# Recognizing the RusA Surface: A Minibinder Case Study

The target is the crossover junction endodeoxyribonuclease RusA, and the binder is an 88-residue minibinder.

Target sequence: MAKIDIVIPYPPSVNTYWRAVKGRVIISKRGREYRGAVDYAIRELDISGLPLLKRLRVVIKATMPDRRRRDIDNINKAALDALGYAGIFGDDEQIDDLRIIRGDVLSPGCLDIEITEIE

Starting binder, the first template: NIEDRIISIALLYLERMRNKSEKQIFQILFPIVWAFYQQEKDEDDDDGDYDDDDDDDDDDDDFEEFERLYRKVLKRAKKELKAYKKKQ

The two are predicted to dock like this:
């Protein structure tokens, strides 16, 4: 498998995705719901192959949900967590080339993600 | 109705995504339906008491309801979005 193209929901904010509990950072209910949604969407694609185990290039094109100021690197944290959870790759350490592109505003937003093995 | 709104929004996404395959076009529906379902759920959370540190894992019932909506929209959309792309 050389290349995967997927579309997933725009993630909740990083402040909503994780919660601090008893001095630890854990995934919130919103985070678990997002993880599950991404996992379901990926299973619907019936992608043949295992977790990708080579070095990866990841390009994320974000359709923004509104005109509010948003740090685009916060999108990466939730998206990469959900993709790893869904079994696309074994460890995000595999990612050698990560690009995120802010796109147009169109509610409710989404992420268009291209994952390519680069050896 | 909610289905009509979802399809209308998906058509706007198609206008912006001219180079996408038919498979990718149908992938757009999932995040749109998910967003509308989450919005509807948030509007009805008056007796939500989820500030406790132990979350109950009862998401399975909610997801089944979402999946029903998604499948309903998907069935309708295969006809309408396919026809729209064909006109491009």
């Amino acid at each position: 498998m050389a290349k995967i193209d997927i579309v997933i929901p725009y993630p909740p904010s990083v402040n909503t995705y994780w919660r601090a509990v008893k001095g630890r950072v854990i995934i919130s209910k919103r985070g678990r719901e997002y993880r599950g949604a991404v996992d379901y969407a990926i299973r619907e694609l019936d992608i043949s192959g295992l977790p990708l185990l080579k070095r990866l290039r990841v390009v994320i094109k974000a359709t923004m949900p509104d005109r509010r100021r948003r740090d685009i690197d916060n999108i990466n944290k939730a998206a990469l967590d959900a993709l790893g959870y869904a079994g696309i790759f074994g460890d995000d350490e595999q990612i050698d080339d990560l690009r995120i592109i802010r796109g147009d505003v169109l509610s409710p937003g989404c992420l268009d993600i291209e994952i390519t093995e680069i050896e | 109705n909610i289905e009509d709104r979802i399809i209308s929004i998906a058509l706007l996404y198609l206008e912006r995504m001219r180079n996408k395959s038919e498979k990718q076009i149908f992938q757009i529906l999932f995040p749109i339906v998910w967003a509308f379902y989450q919005q509807e759920k948030d509007e009805d959370d008056d007796d939500g008491d989820y500030d406790d540190d132990d979350d109950d894992d009862d998401d399975d019932d909610d997801f089944e309801e979402f999946e029903r909506l998604y499948r309903k929209v998907l069935k309708r959309a295969k006809k309408e979005l396919k026809a729209y792309k064909k006109k491009q």

Every structure, contact and change in binding described here is the expectation of a prediction model, not a measurement, and real binding may differ.

## Helix 1 and the long acidic loop

The first step is Tyr13Arg, in the binder's helix 1. In the template, Tyr13 packs on the target's Thr63, Leu106, Pro108 and Cys110, and its side chain hydrogen-bonds to the backbone of Leu106 and Gly109. What happens when a long, charged side chain takes its place? The variant is a poorer predicted binder, and the template stays as it is. The model gives no reliable placement for Arg13, so its new contacts cannot be read. A likely reason is that a positive charge is a poor replacement for an aromatic ring on a largely nonpolar patch.

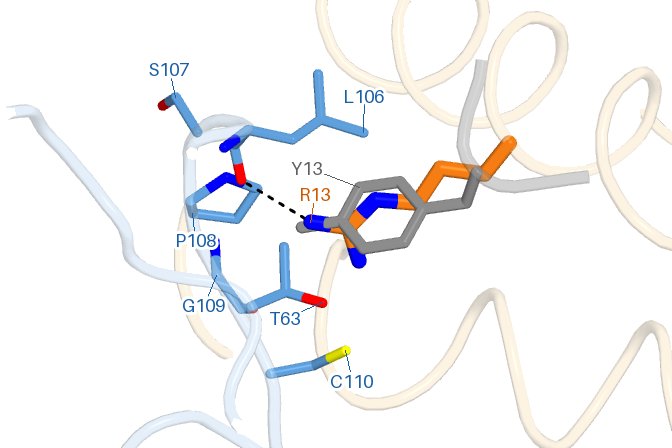
Tyr13Arg in close-up, with the old side chain gray, the new one orange, and the target's Thr63, Leu106, Pro108 and Cys110 among the residues in blue. These views use one predicted model apiece and draw its polar contacts as dashes; some don't hold up in repeat predictions, and the text doesn't count them.

The next step moves to the binder's long acidic loop with Asp55Ser. Asp55 comes only marginally near the target's Arg32, an oppositely charged residue. Predicted binding is essentially unchanged, and the template is kept. Ser55 makes no lasting contact with the target. Since the aspartate was hardly engaged, there was probably little to lose.

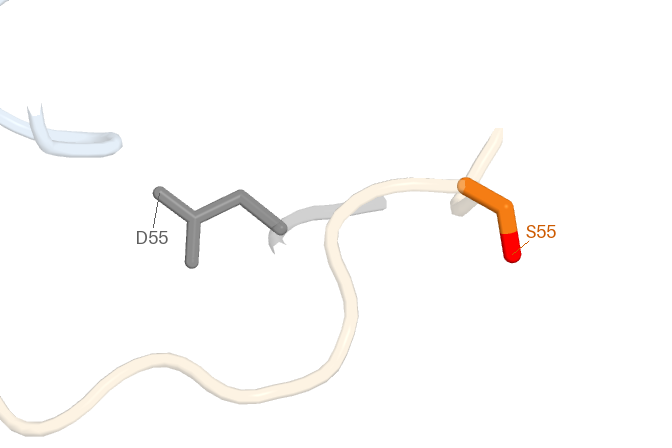
Asp55Ser in close-up, with the old binder laid onto the new pose and no target residue near enough to be drawn.

Four substitutions come together in the following step: Arg16Glu/Ile32Thr/Gln38Glu/Asp55Met. In helix 1, Arg16 forms a salt bridge with the target's Asp104 and packs on Leu106. In helix 2, Ile32 packs on Pro108 and Gln38 hydrogen-bonds to Arg30. Asp55 is the loop residue with the marginal approach to Arg32. The combination is computed to be unfavorable, and the template does not change. The new side chains cannot be placed with confidence, and the step does not separate their effects. One plausible contributor is Glu16, which would bring a negative charge toward Asp104, where a positive one had been.

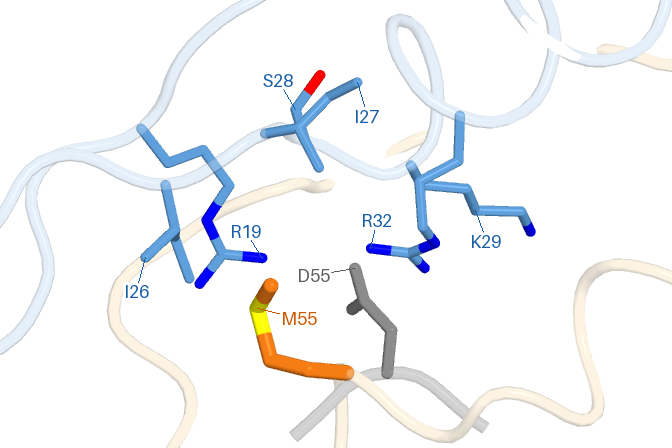
Asp55Met in close-up, with Arg19, Lys29 and Arg32 among the target residues drawn.

## Position 13 and the helix 2 core

Tyr13Phe tests the same tyrosine more gently. The ring stays, while the hydroxyl group, and with it the side chain's hydrogen bonds to the backbone of Leu106 and Gly109, must go. This variant is predicted to bind about as well as the template, which is retained. Phe13 still packs on Thr63, Leu106, Pro108 and Cys110, and now also on Ser107 and Gly109. Elsewhere, the binder's Gln38 gains a hydrogen bond to the target's Glu33. The likely reading is that the aromatic ring's packing makes up for the lost polar contacts.

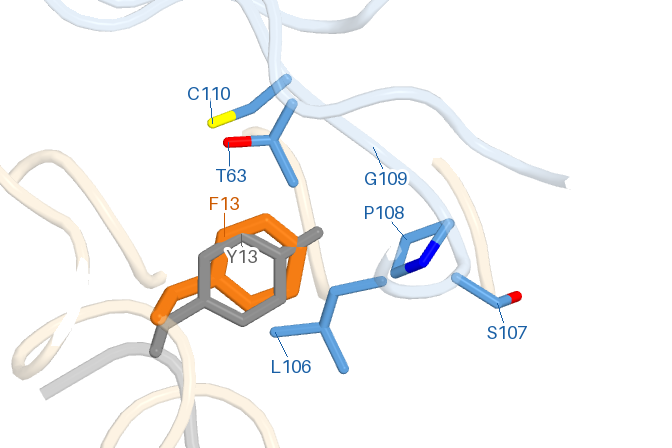
Tyr13Phe in close-up, with the target's Thr63, Leu106, Pro108 and Cys110 among the residues drawn.

Another combined step follows: Leu12Val/Gln24Arg/Ile32Val/Glu67Ala. Leu12, in helix 1, packs on Leu106, and Ile32, in helix 2, packs on Pro108. Gln24, also in helix 2, only grazes Asp5, while Glu67, in helix 3, hydrogen-bonds to Tyr40 and packs on it. The outcome is neutral: predicted binding stays about level, and the template is not replaced. Val12 and Val32 keep the packing of their predecessors, Arg24 forms a salt bridge with Asp112, and Ala67 has no steady contact. Around them, Pro31 gains packing on Val7 and Trp34 on Tyr34, but Gln27 loses its packing on Val7 and its hydrogen bond to that residue's backbone, and Phe30 loses Pro9. Gains and losses may roughly cancel, though the individual effects remain unknown.

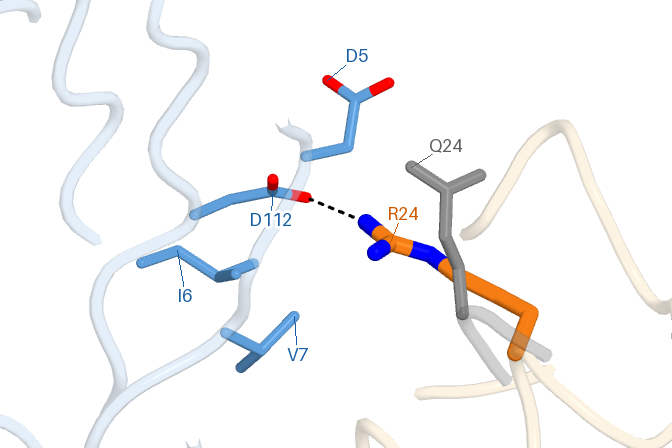
Gln24Arg in close-up, with the target's Asp5, Ile6, Val7 and Asp112 drawn.

Phe30Met addresses the middle of helix 2. Phe30 packs on the target's Pro9, Ala37, Tyr40 and Ala41, a mostly nonpolar surface. The substitution makes little difference to predicted binding, so the template stands. Met30 keeps Pro9, Ala37 and Ala41 but not Tyr40. Gln38 gains a hydrogen bond to Glu33, and Phe63 gains packing on Gly36. Methionine is also large and nonpolar, which probably explains why it is tolerated.

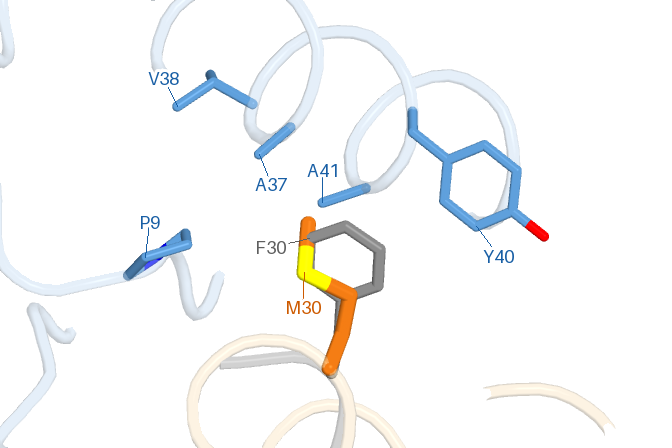
Phe30Met in close-up, with the target's Pro9, Ala37, Tyr40 and Ala41 among the residues drawn.

The next step joins Leu12Phe/Tyr13His/Lys20Arg/Glu67Pro. Leu12 packs on Leu106, and Tyr13 has the packing and backbone hydrogen bonds already described. Lys20, in the loop after helix 1, forms a salt bridge with Asp112, and Glu67 contacts Tyr40 from helix 3. The result is a far poorer predicted binder, and the template remains in place. No reliable placement is available for the new side chains. Histidine's smaller, more polar ring may serve less well than tyrosine at position 13, but the large loss cannot be assigned to any one of the four.

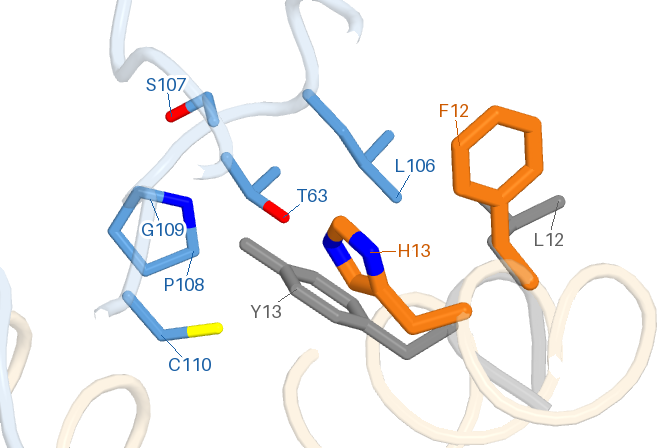
Leu12Phe/Tyr13His in close-up, with the variant laid onto the earlier design's pose and Leu106 and Pro108 among the target residues drawn.

Phe30Asp returns to position 30 with a small, negatively charged side chain where the phenyl ring had packed on Pro9, Ala37, Tyr40 and Ala41. Predicted binding is far weaker, and the template is unchanged. The model offers no dependable pose for Asp30. The contrast with methionine suggests that this site needs nonpolar bulk, which a charged aspartate cannot supply.

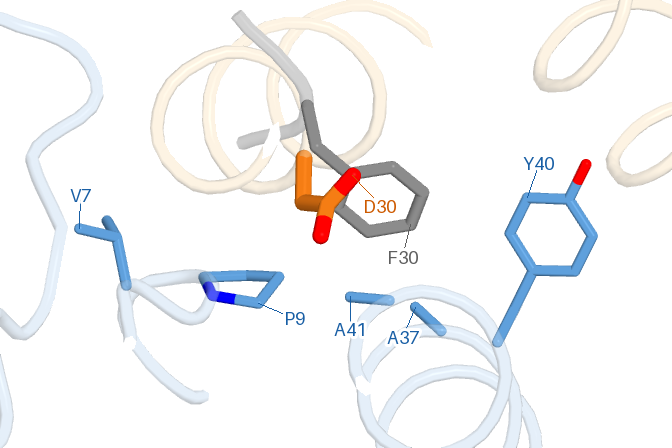
Phe30Asp in close-up, with the target's Val7, Pro9, Ala37, Tyr40 and Ala41 drawn.

## Position 31 and its surroundings

Pro31Ala changes the neighboring residue in helix 2. Pro31 packs on the target's Ile8, Pro9 and Cys110, and alanine is the smaller side chain. The variant is a better predicted binder and becomes the new template. Ala31 itself keeps only Pro9. In compensation, Met17 packs on Thr63, Ile28 packs on Val7, and Gln38 hydrogen-bonds to Glu33. The smaller residue may let its neighbors settle closer to the target, even though its own contacts shrink.

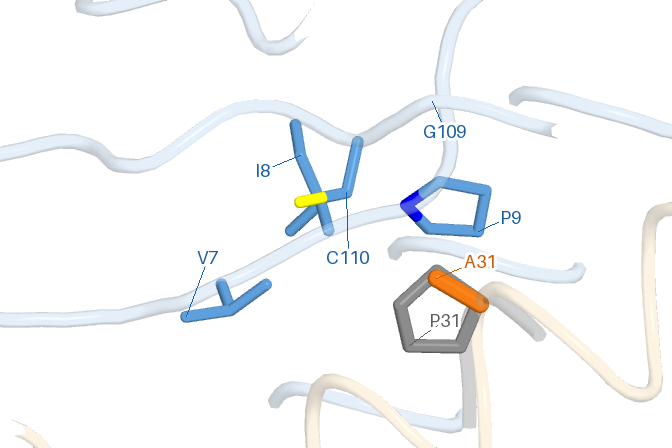
Pro31Ala in close-up, with the target's Val7, Ile8, Pro9, Gly109 and Cys110 drawn.

With Ala31 in place, Tyr13Ala asks what remains when the ring at position 13 is removed altogether. The tyrosine still packs on Thr63, Leu106, Pro108 and Cys110 and hydrogen-bonds to the backbone of Leu106 and Gly109. Its replacement is computed to be unfavorable, and the Ala31 template is kept. Ala13 has no steady contact with the target. Alanine is probably too small to fill the space the ring occupied.

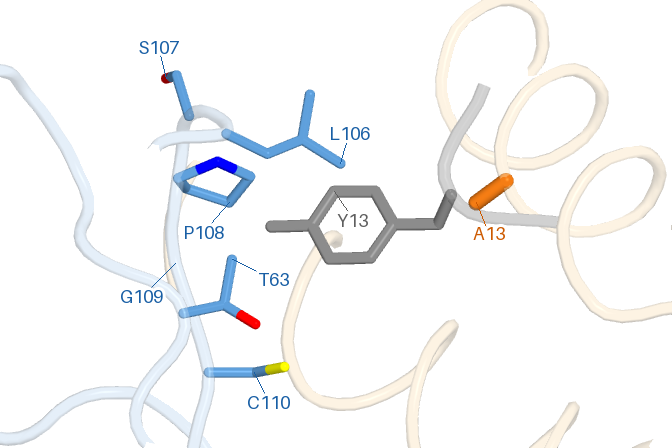
Tyr13Ala in close-up, with the target's Thr63, Leu106, Pro108 and Cys110 among the residues drawn.

Asp54Val exchanges a charged loop residue for a nonpolar one. Asp54 has no steady contact with the target. Predicted binding holds level, and the template is carried on unaltered. Val54 makes no steady contact either, which fits a position outside the working interface.

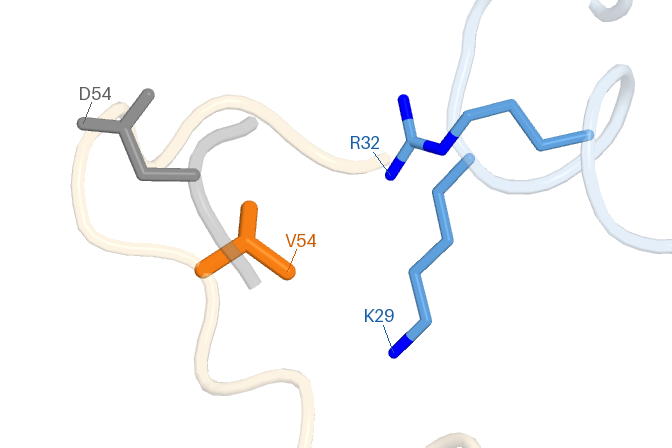
Asp54Val in close-up, with the target's Lys29 and Arg32 drawn.

Asp47Arg reverses a charge elsewhere in the loop, again at a residue without a steady target contact. The variant and the template are predicted to bind about equally, so the template stays. Arg47 also finds no steady partner, and its distance from the target likely explains the small effect.

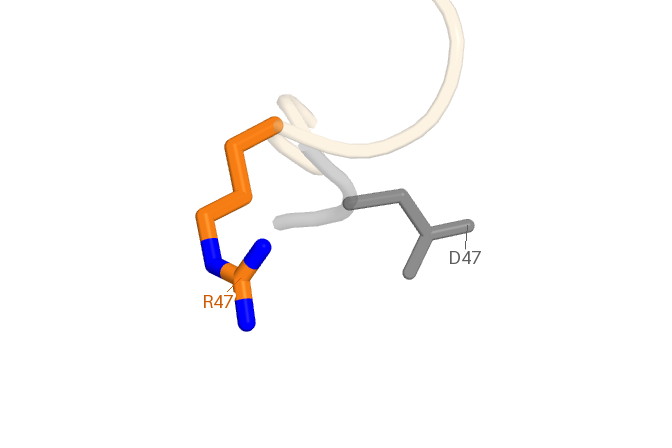
Asp47Arg in close-up, with the old binder laid onto the new pose and no target residue near enough to be drawn.

## Trp34 and the polar rim

Trp34Arg alters a large aromatic residue in helix 2. Trp34 packs on the target's Pro9, Glu33 and Ala37, so an arginine here could meet Glu33 with an opposite charge. The substitution gives a poorer predicted binder, and the template is not updated. Arg34 does form a salt bridge with Glu33 and still packs on Pro9 and Ala37, while the binder's Asp62 gains a salt bridge with Lys29. These added charge pairs apparently do not repay the loss of the broad aromatic surface.

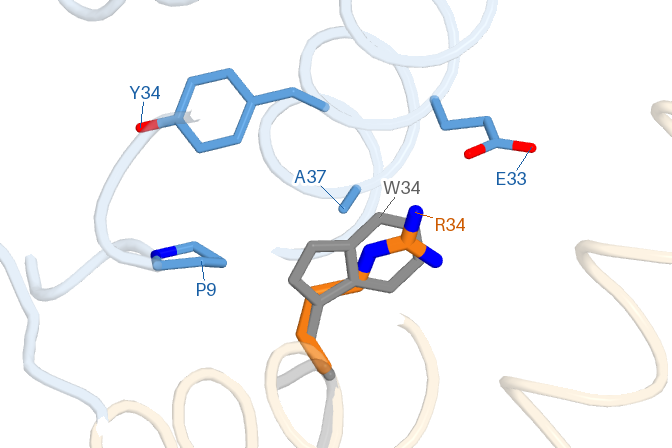
Trp34Arg in close-up, with the target's Pro9, Glu33, Tyr34 and Ala37 drawn.

The next step combines Ile9Lys/Gln24Lys/Tyr50Asp/Lys75Arg. Ile9, in helix 1, barely reaches Ser107 and Pro108, and Gln24, in helix 2, barely reaches Asp5 and Val7. Tyr50, in the loop, and Lys75, in helix 3, have no steady target contact. Predicted binding is stronger, and all four substitutions enter the template alongside Ala31. Lys9 packs on Ser107 and hydrogen-bonds to its backbone. Lys24 packs on Val7 and forms salt bridges with Asp5 and Asp112. Asp50 and Arg75 remain without steady contacts, while Met17 loses Thr63 and Lys20 loses its salt bridge with Asp112. A positive charge between two aspartates is a plausible source of the gain, but the step does not isolate it.

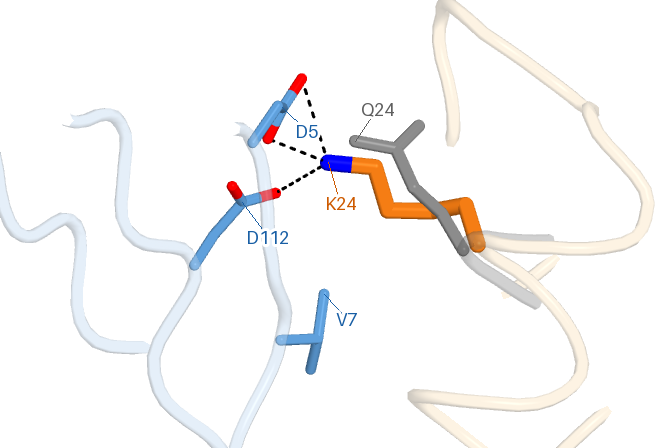
Gln24Lys in close-up, with the target's Asp5, Val7 and Asp112 drawn.

Glu67Lys reverses the charge of the helix 3 residue that hydrogen-bonds to Tyr40 and packs on it. The change is nearly neutral in predicted binding, and the template is left alone. Lys67 still packs on Tyr40 but without the hydrogen bond, and Tyr70 no longer packs there. The retained packing may be enough to offset these modest losses.

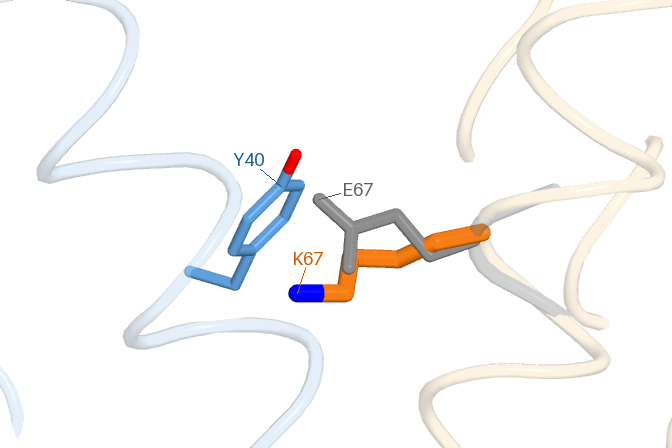
Glu67Lys in close-up, with the target's Tyr40 drawn.

Leu12Arg places a positive charge in helix 1, where Leu12 packs on the target's Leu106. It is a better predicted binder, and Arg12 joins the template. Yet Arg12 has no steady target contact. Ala31 gains packing on Ile8, but Lys9 loses both its contacts with Ser107, and Tyr13 loses its packing on Thr63. The listed contacts do not explain the improvement.

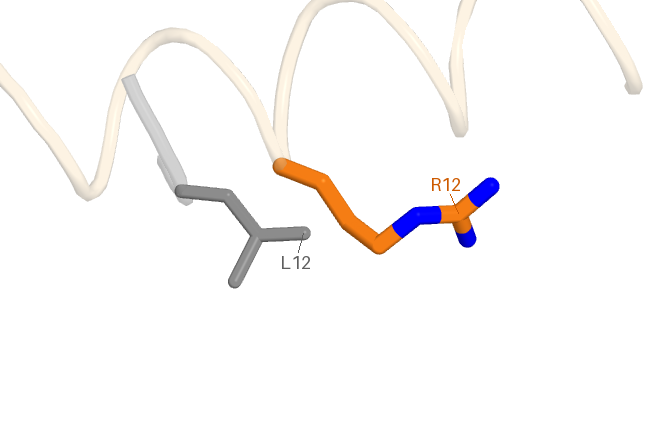
Leu12Arg in close-up, with the old binder laid onto the new pose and no target residue near enough to be drawn.

This last template is the best design overall. It carries Ile9Lys, Leu12Arg, Gln24Lys, Pro31Ala, Tyr50Asp and Lys75Arg, and is a far better predicted binder than the starting design. Its interface is modelled with confidence.

Final binder: NIEDRIISKALRYLERMRNKSEKKIFQILFAIVWAFYQQEKDEDDDDGDDDDDDDDDDDDDDFEEFERLYRKVLRRAKKELKAYKKKQ

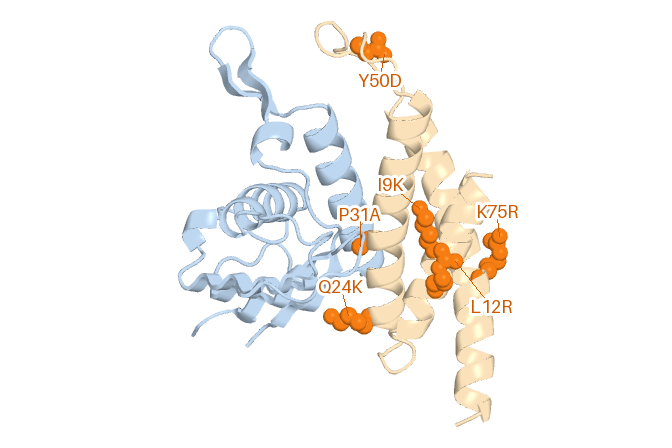
The whole final complex, with the target pale blue, the binder pale orange, and the side chains that differ from the start shown as orange spheres.

## What this target wants from a binder

The predictions favor a nonpolar core carried by helix 2, with support from helix 1. At position 13, they favor an aromatic ring facing Leu106 and Pro108. Phenylalanine holds level with tyrosine, whereas arginine and alanine weaken predicted binding; histidine appears only in a poor combination. The tyrosine hydroxyl therefore seems dispensable, but the ring does not.

At position 30, the surface formed by Ala37, Tyr40 and Ala41 favors a large nonpolar side chain. Phenylalanine and methionine both serve, while aspartate is strongly disfavored. Position 34 favors tryptophan over arginine, even though arginine can pair with Glu33. Position 31 favors alanine over proline. Bulk is thus useful at some sites in this helix, but not at all of them.

Around the core, charge matters more. Lysine at position 24 lies near Asp5 and Asp112 and suits them electrostatically, though its benefit is known only as part of a combination, and arginine there belongs to a neutral one. At position 12, arginine is favored for reasons the contacts leave open. Position 67 accepts lysine, so its hydrogen bond to Tyr40 looks nonessential. In the loop, single changes at positions 47, 54 and 55 have little predicted effect.

Above all, the predictions advise against placing charge in the nonpolar core or trading aromatic surface for a single salt bridge. Gln27, Lys41 and Arg71 also make contacts in the final model, with Val7, Glu33 and Glu44 among their partners, but no substitution tests them, so their importance remains open.